# Designing a minibinder against ubiquitin-conjugating enzyme E2 W

The target is ubiquitin-conjugating enzyme E2 W, one of the enzymes that attach ubiquitin to proteins. The site lies mostly toward its C-terminal end, where helices and loops present a mix of aromatic, proline and charged side chains.

Target sequence: AASKRLQKELLALQNDPPPGMTLNEKSVQNSITQWIVDMEGAPGTLYEGEKFQLLFKFSSRYPFDSPQVMFTGENIPVHPHVYNNGHICLSILTEDWSPALSVQSVCLSIISMLSSCKEKRRPPDNSFYVRTCNKNPKKTKWWYHGKQF

Starting binder, 79 residues: PPNATKEELRELYRLLDKIEAAIDAGDFDETMRSGKAAMAYLRKHLEYGQLPAEAERKIDRLARRVEEAVKEHERRVAQ

Predicted starting complex, target first:
């Protein structure tokens, strides 16, 4: 079930990628349940010309379970909803996830989140979060219902 | 964004002091509970850059102390 959904979304992303987003084909060849998506900041935003990588991991229950999504690699964007370890504070990755959403939906939401940024800053709780969080952002016991994007 | 108000800073310092007191008491459950409250307050009421440097340094110091407390607790539980 997850494999068929992922194959359908893979083809959709390859055929109609969001602007500035490119699926890393080699990553999918290694594992269909773990994708790297290369991303470039949109023109006219604080992130214009900056390049980032998103890591997606999918459980066997996807799309009923949300994907695990975080920034990875050497360039983690500085943003009020992005921790410096790459974890992302975005409601559709947690309580607002729906099986009607997709990898493409998540990518568009993340680019929208970055594009709306007025000032590059880390979350105010970054020091506490990164020192106490789980490697899987969905499992962090510090998961709070406070302000999210 | 505007600087944190005196009221916001007073509440933040109260929450941070609770963390420090819990760590000093060796009370792991209260350390985690008070840490969660401080993080929730920071996320809900404040933005990065609204805090004086002294407050940011205290947050960094306490975050390191919480991390150390978690590691010590995990060591004790593993025994």
């Amino acid at each position: 079930a997850a494999s068929k959904r992922l194959q359908k979304e893979l083809l959709a992303l390859q055929n109609d990628p969001p602007p500035g987003m490119t699926l890393n084909e080699k990553s999918v060849q290694n594992s269909i349940t773990q994708w790297i998506v290369d991303m470039e900041g949109a023109p006219g935003t604080l992130y214009e010309g900056e390049k980032f990588q998103l890591l997606f991991k999918f459980s066997s229950r996807y799309p009923f379970d949300s994907p695990q999504v975080m920034f990875t690699g050497e360039n983690i964007p500085v943003h009020p909803h992005v921790y410096n370890n790459g974890h992302i504070c975005l409601s559709i990755l947690t309580e607002d996830w729906s099986p009607a959403l997709s990898v493409q939906s998540v990518c568009l939401s993340i680019i929208s989140m970055l594009s709306s940024c007025k000032e590059k800053r880390r979350p105010p709780d970054n020091s506490f979060y990164v020192r106490t969080c789980n490697k899987n952002p969905k499992k962090t016991k510090w998961w709070y219902h406070g302000k999210q994007f | 964004p505007p600087n944190a108000t005196k009221e916001e800073l007073r509440e933040l310092y109260r929450l941070l002091d609770k963390i420090e007191a819990a760590i000093d008491a060796g009370d792991f459950d209260e350390t985690m509970r008070s840490g969660k409250a401080a993080m929730a307050y920071l996320r809900k009421h404040l933005e990065y850059g609204q805090l004086p440097a002294e407050a940011e340094r205290k947050i960094d110091r306490l975050a390191r102390r919480v991390e150390e407390a978690v590691k010590e607790h995990e060591r004790r539980v593993a025994q």

Every structure and binding outcome here is a computed prediction, and none is measured in an experiment.

In the starting design, all three binder helices contribute to a hydrophobic cluster around target F128, while a binder loop runs along target R121 to P124. Each candidate makes one or more substitutions in the running best, which at first is the starting design.

## Candidate 1: A63->V

In your opinion, does A63->V push the binder's predicted affinity up or down?

Result: Down, in the prediction. Binder A63, on helix 3, rests against target S127 and F128. With valine there, the binder cannot be placed reliably, which suggests that a branched side chain fits poorly. Alanine stays.

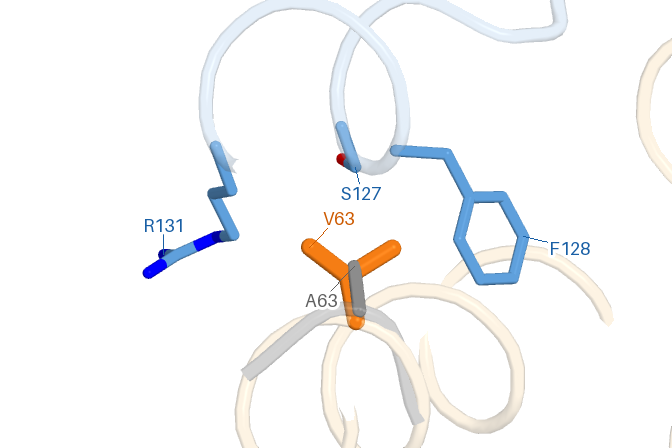
A63->V is laid onto the earlier design's pose, with the old side chain gray, the new one orange and target S127, F128 and R131 blue. Throughout, dashed lines are the polar contacts of just the one model drawn; the discussion ignores those that don't recur across predictions.

## Candidate 2: G35->M

True or false: the G35->M variant is predicted to outperform the running best in binding the target.

Result: False, it is predicted to underperform. Binder G35, on helix 2, only grazes target W142. The methionine variant has no dependable bound structure, so contacts cannot explain the loss. The running best is unchanged.

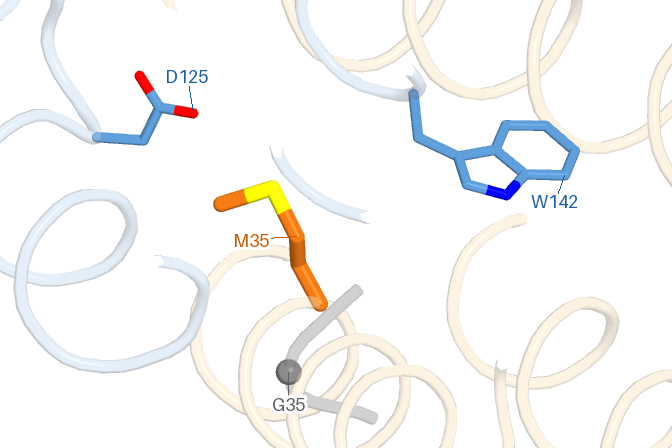
G35->M is shown with target D125 and W142.

## Candidate 3: G49->S

How would you characterise the impact of G49->S on the modelled bound state?

Result: The modelled bound state is greatly stabilised. G49, in the binder loop, hardly reaches target R121, whereas serine makes a backbone hydrogen bond to it. Nearby, binder E47 gains a hydrogen bond to target H81, and binder Y48 stops packing against R121. Glycine is unusually flexible, so replacing it may settle the loop into a shape that suits the target. G49->S is carried forward.

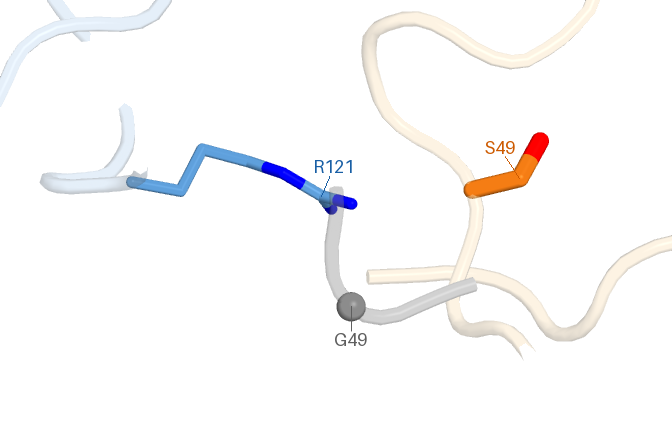
G49->S is shown beside target R121, with the old binder laid onto the new pose.

## Candidate 4: M39->V + R64->M

Statement: M39->V + R64->M is expected to impair recognition of the target. True?

Result: True, predicted recognition is impaired. Binder M39, on helix 2, spans target D125, F128, Y129 and W143. The shorter valine keeps D125 and F128 but trades the others for W142. On helix 3, methionine preserves binder R64's packing against target R131 while removing a close pairing of positive charges.

Binder P1 and V66 also gain contacts, with target R121 and W142 respectively. The lost reach at position 39 may outweigh these gains, but neither substitution is tested alone. Both are dropped.

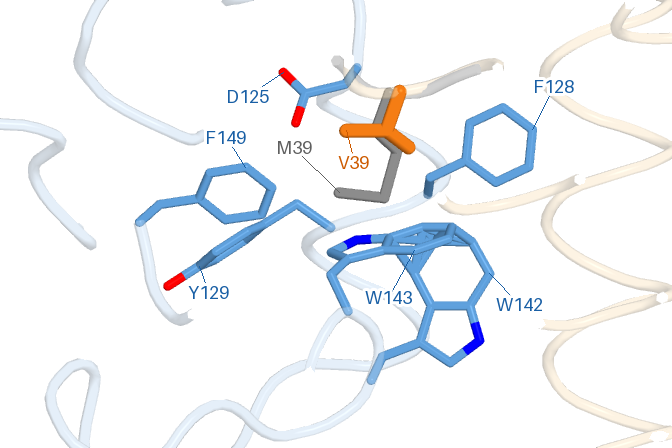
M39->V is shown with target D125, F128, Y129, W142, W143 and F149.

## Candidate 5: K36->F + A63->D

Which way do you think K36->F + A63->D moves the predicted affinity?

Result: Down, by a large predicted margin. Binder K36, on helix 2, lies against target W142 and W143, and binder A63 against target S127 and F128. The variant yields no trustworthy complex. Burying a charged aspartate beside F128 is a plausible cause, though the phenylalanine may contribute. Neither is kept.

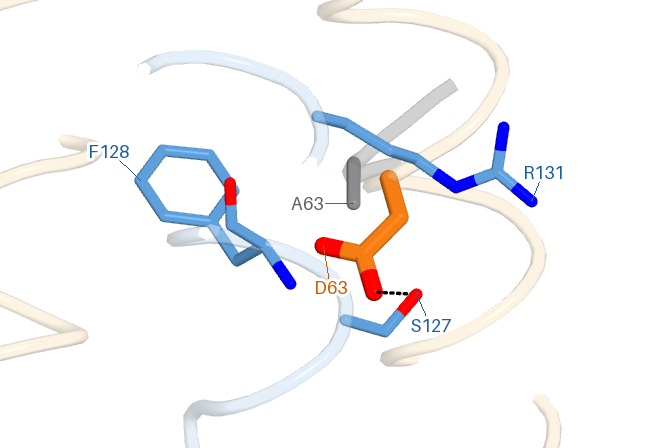
A63->D is shown with target S127, F128 and R131.

## Candidate 6: E67->H

True or false: the E67->H variant would beat the running best in predicted binding.

Result: False, it is predicted to fall far short. Binder E67, on helix 3, packs against target R131 and forms a salt bridge with it. Histidine has no negative charge to offer, and the variant's placement is uncertain. The salt bridge may matter especially because binder R64 puts another positive charge near R131. Glutamate stays.

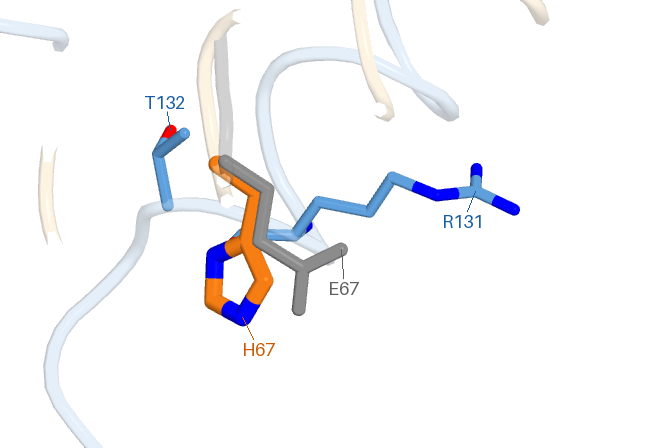
E67->H is laid onto the earlier design's pose beside target R131 and T132.

## Candidate 7: E47->L

How would you describe the effect of E47->L on the modelled bound state?

Result: The modelled bound state is stabilised. E47, in the binder loop, touches target P80 and hydrogen-bonds to H81. Leucine gives up that bond but packs against both target P80 and P124, and the backbone hydrogen bond to target R121 survives. Proline rings offer a nonpolar surface, which probably suits leucine better than a charged side chain. E47->L joins G49->S in the running best.

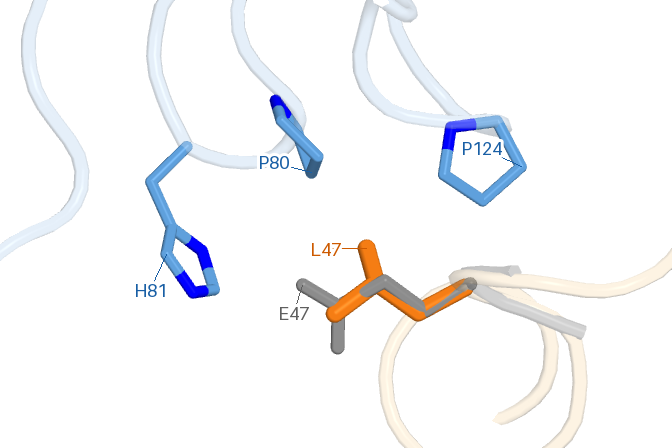
E47->L is shown with target P80, H81 and P124.

## Candidate 8: A63->V

Statement: with L47 and S49 now in the binder, A63->V is expected to impair recognition. True?

Result: True, predicted recognition is severely impaired. Valine keeps alanine's contacts with target S127 and F128 and adds R131, while binder L47 gains target H81. However, binder D60 loses its hydrogen bond to S127, binder L62 leaves F128, and binder P1 leaves target E119. The extra bulk seems to shift helix 3 at its neighbours' expense. Alanine is retained.

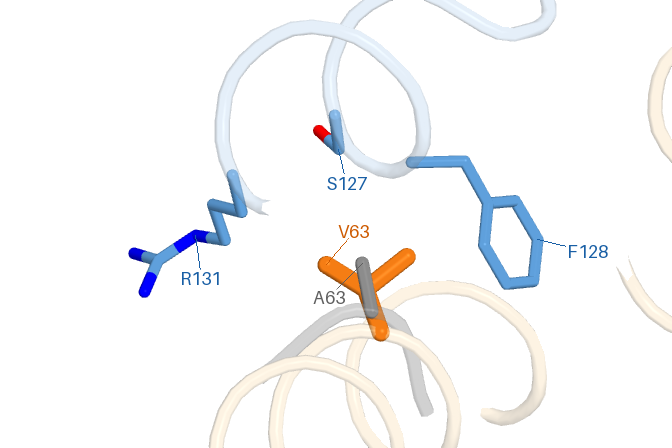
A63->V is shown with target S127, F128 and R131.

## Candidate 9: M39->Y

Would you say M39->Y pushes the predicted affinity up or down?

Result: Sharply down, in the prediction. Binder M39 fits among target D125, F128, Y129 and W143, and with tyrosine no convincing arrangement emerges. A flexible methionine can probably follow this uneven surface in a way that a rigid ring cannot. Methionine stays.

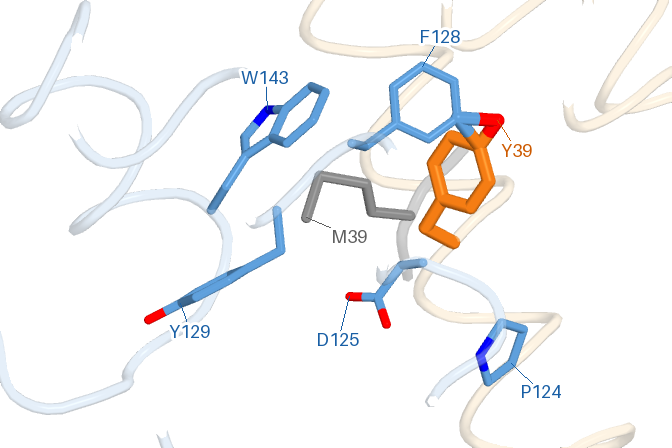
M39->Y is shown with target P124, D125, F128, Y129 and W143.

## Candidate 10: L42->F

True or false: the L42->F variant is expected to bind the target better than the running best.

Result: False, it is expected to bind far worse. Binder L42, on helix 2, nestles against target P124, D125 and F128. Phenylalanine is also hydrophobic, yet the variant cannot be positioned with confidence, so size or shape is the likely problem. Leucine stays.

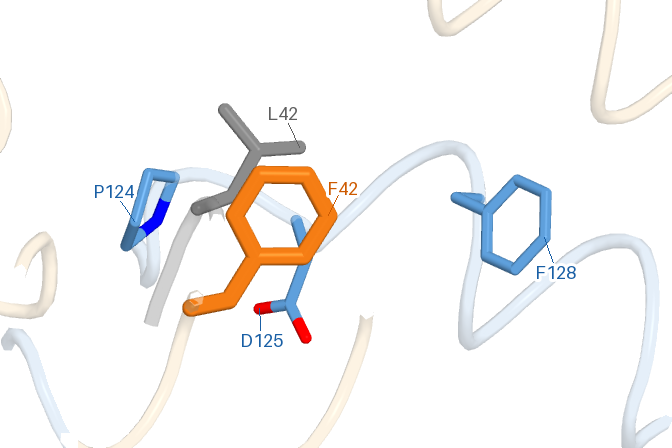
L42->F is shown with target P124, D125 and F128.

## Candidate 11: S49->R

What does S49->R do to the modelled bound state?

Result: The modelled bound state is essentially unaltered. Arginine makes the same backbone hydrogen bond to target R121 as serine. That such different residues tie supports the idea that this binder loop position works through its backbone. The running best keeps serine.

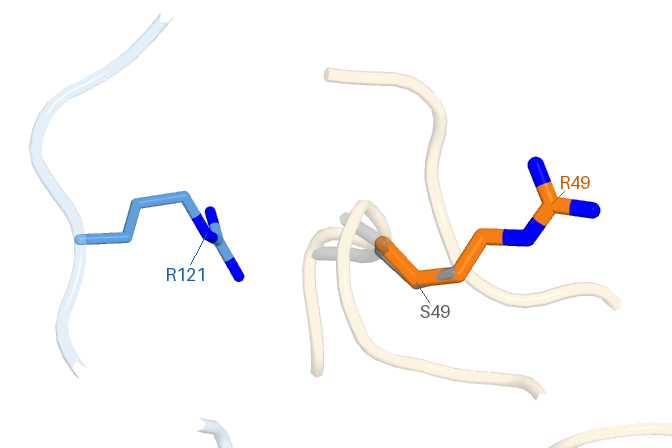
S49->R is shown with target R121.

## Candidate 12: L42->Y

Statement: L42->Y would impair predicted recognition of the target. True?

Result: True, and the predicted loss is large. Binder L42's packing against target P124, D125 and F128 gives way to an unreliable complex. Tyrosine fares as phenylalanine does, which points to the bulky ring more than the hydroxyl group. The substitution is discarded.

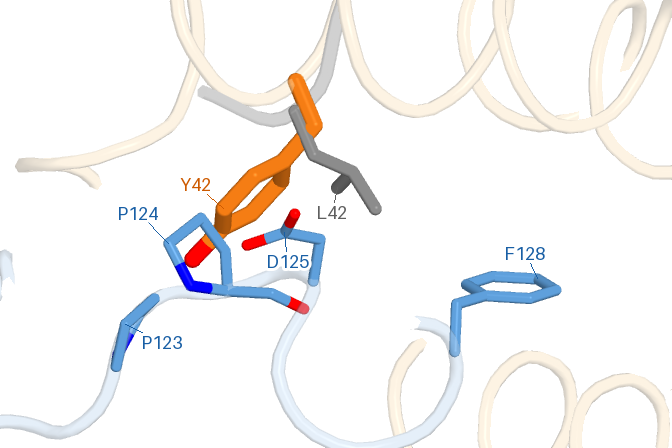
L42->Y is laid onto the earlier design's pose beside target P123, P124, D125 and F128.

## Candidate 13: L46->S

In your view, does L46->S send the predicted affinity up or down?

Result: Far down, as computed. L46, in the binder loop, only brushes target R121 and P124, and serine keeps just the faint contact with P124. These contacts hardly explain so large a loss. However, neighbouring binder L47 loses its packing against target P80, suggesting that L46 helps hold the loop in position. Leucine stays.

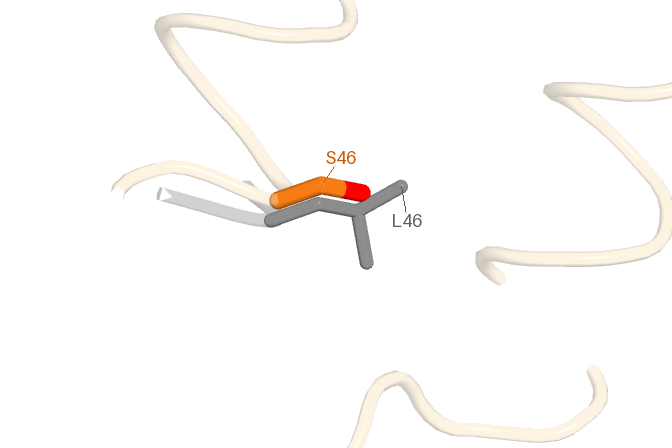
L46->S is shown with no target residue close enough to be drawn.

## Candidate 14: R43->M

True or false: the R43->M variant would outperform the running best in predicted binding.

Result: False, the two are predicted to roughly tie. Binder R43, on helix 2, touches target D125 and F149 and forms a salt bridge with D125. Methionine loses the bridge and F149 but lies along target P123, P124 and D125. The new packing may offset what is lost. Arginine is retained.

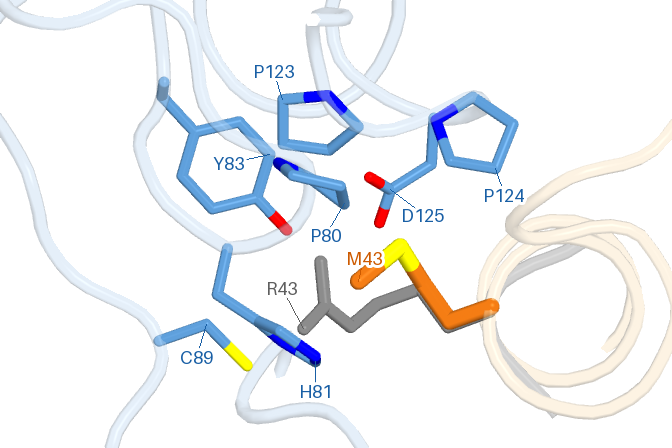
R43->M is shown with nearby target residues, including P123, P124 and D125.

## Candidate 15: G35->M + K36->L

How would you characterise the impact of G35->M + K36->L on the modelled bound state?

Result: The modelled bound state is stabilised. Beforehand, binder G35 has no steady target contact, and binder K36 only skims target W142 and W143. Now M35 packs against target F128 and T132, and L36 against target Y144. Further along helix 2, binder D29 and M32 both gain target F149.

The pair appears to widen the hydrophobic interface. G35->M alone is unfavourable in candidate 2, but the binder loop differs there and K36->L is never tested alone, so neither can take the credit. Both are carried forward.

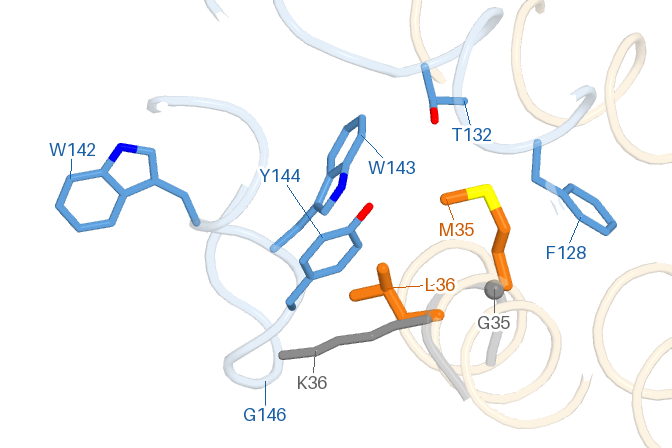
G35->M + K36->L is shown with target F128, T132, W142, W143, Y144 and G146.

## Candidate 16: M39->K + A63->N

Statement: M39->K + A63->N is expected to impair recognition of the target. True?

Result: True, predicted recognition is greatly impaired. Binder M39 contacts target D125, F128 and Y129, and binder A63 contacts target S127 and F128. The variant finds no well-defined position. Both substitutions bring polar groups into the cluster around F128, and either or both could be responsible. Neither is kept.

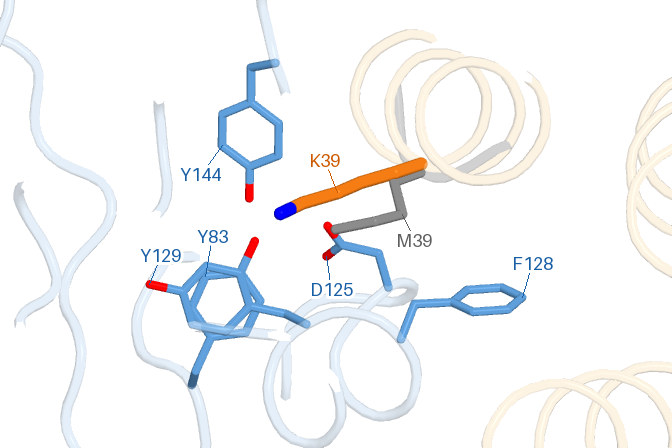
M39->K is laid onto the earlier design's pose beside target Y83, D125, F128, Y129 and Y144.

## What this target wants from a binder

The overall best is candidate 15, which carries G35->M + K36->L + E47->L + G49->S and is predicted to bind far better than the starting design.

Final sequence: PPNATKEELRELYRLLDKIEAAIDAGDFDETMRSMLAAMAYLRKHLLYSQLPAEAERKIDRLARRVEEAVKEHERRVAQ

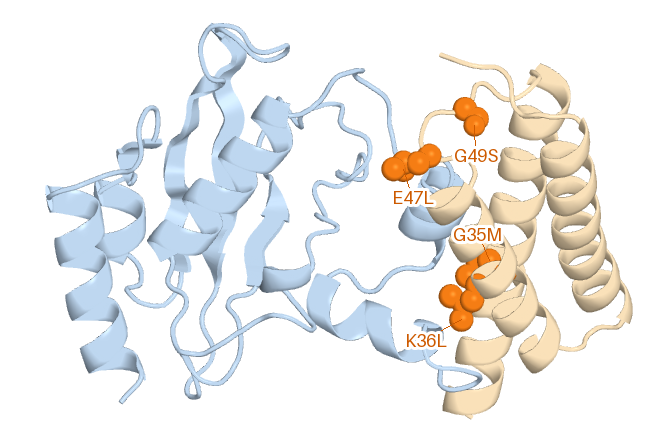
The whole final complex is shown with the target pale blue, the binder pale orange and the side chains that differ from the start as orange spheres.

The predictions favour a nonaromatic, hydrophobic cradle for target F128, built from binder L16, I19, M35, M39, L42, I59, L62 and A63. Fit matters within it: methionine at 39, leucine at 42 and a small alanine at 63 are preferred to every alternative tried. Binder M35 and L36 together extend the packing to target T132 and Y144.

In the binder loop, the predictions favour leucine at 47 against target P80 and P124, a supporting leucine at 46, and serine or arginine over glycine at 49, where a backbone hydrogen bond reaches target R121. On helix 3, they favour keeping binder E67 paired with target R131, and the best design also preserves binder D60's hydrogen bond to target S127. Binder position 43 accepts either arginine or methionine.

The changes to avoid in the binder, as modelled, are aromatic rings at 39 or 42, extra bulk at 63, serine at 46 and loss of the negative charge at 67.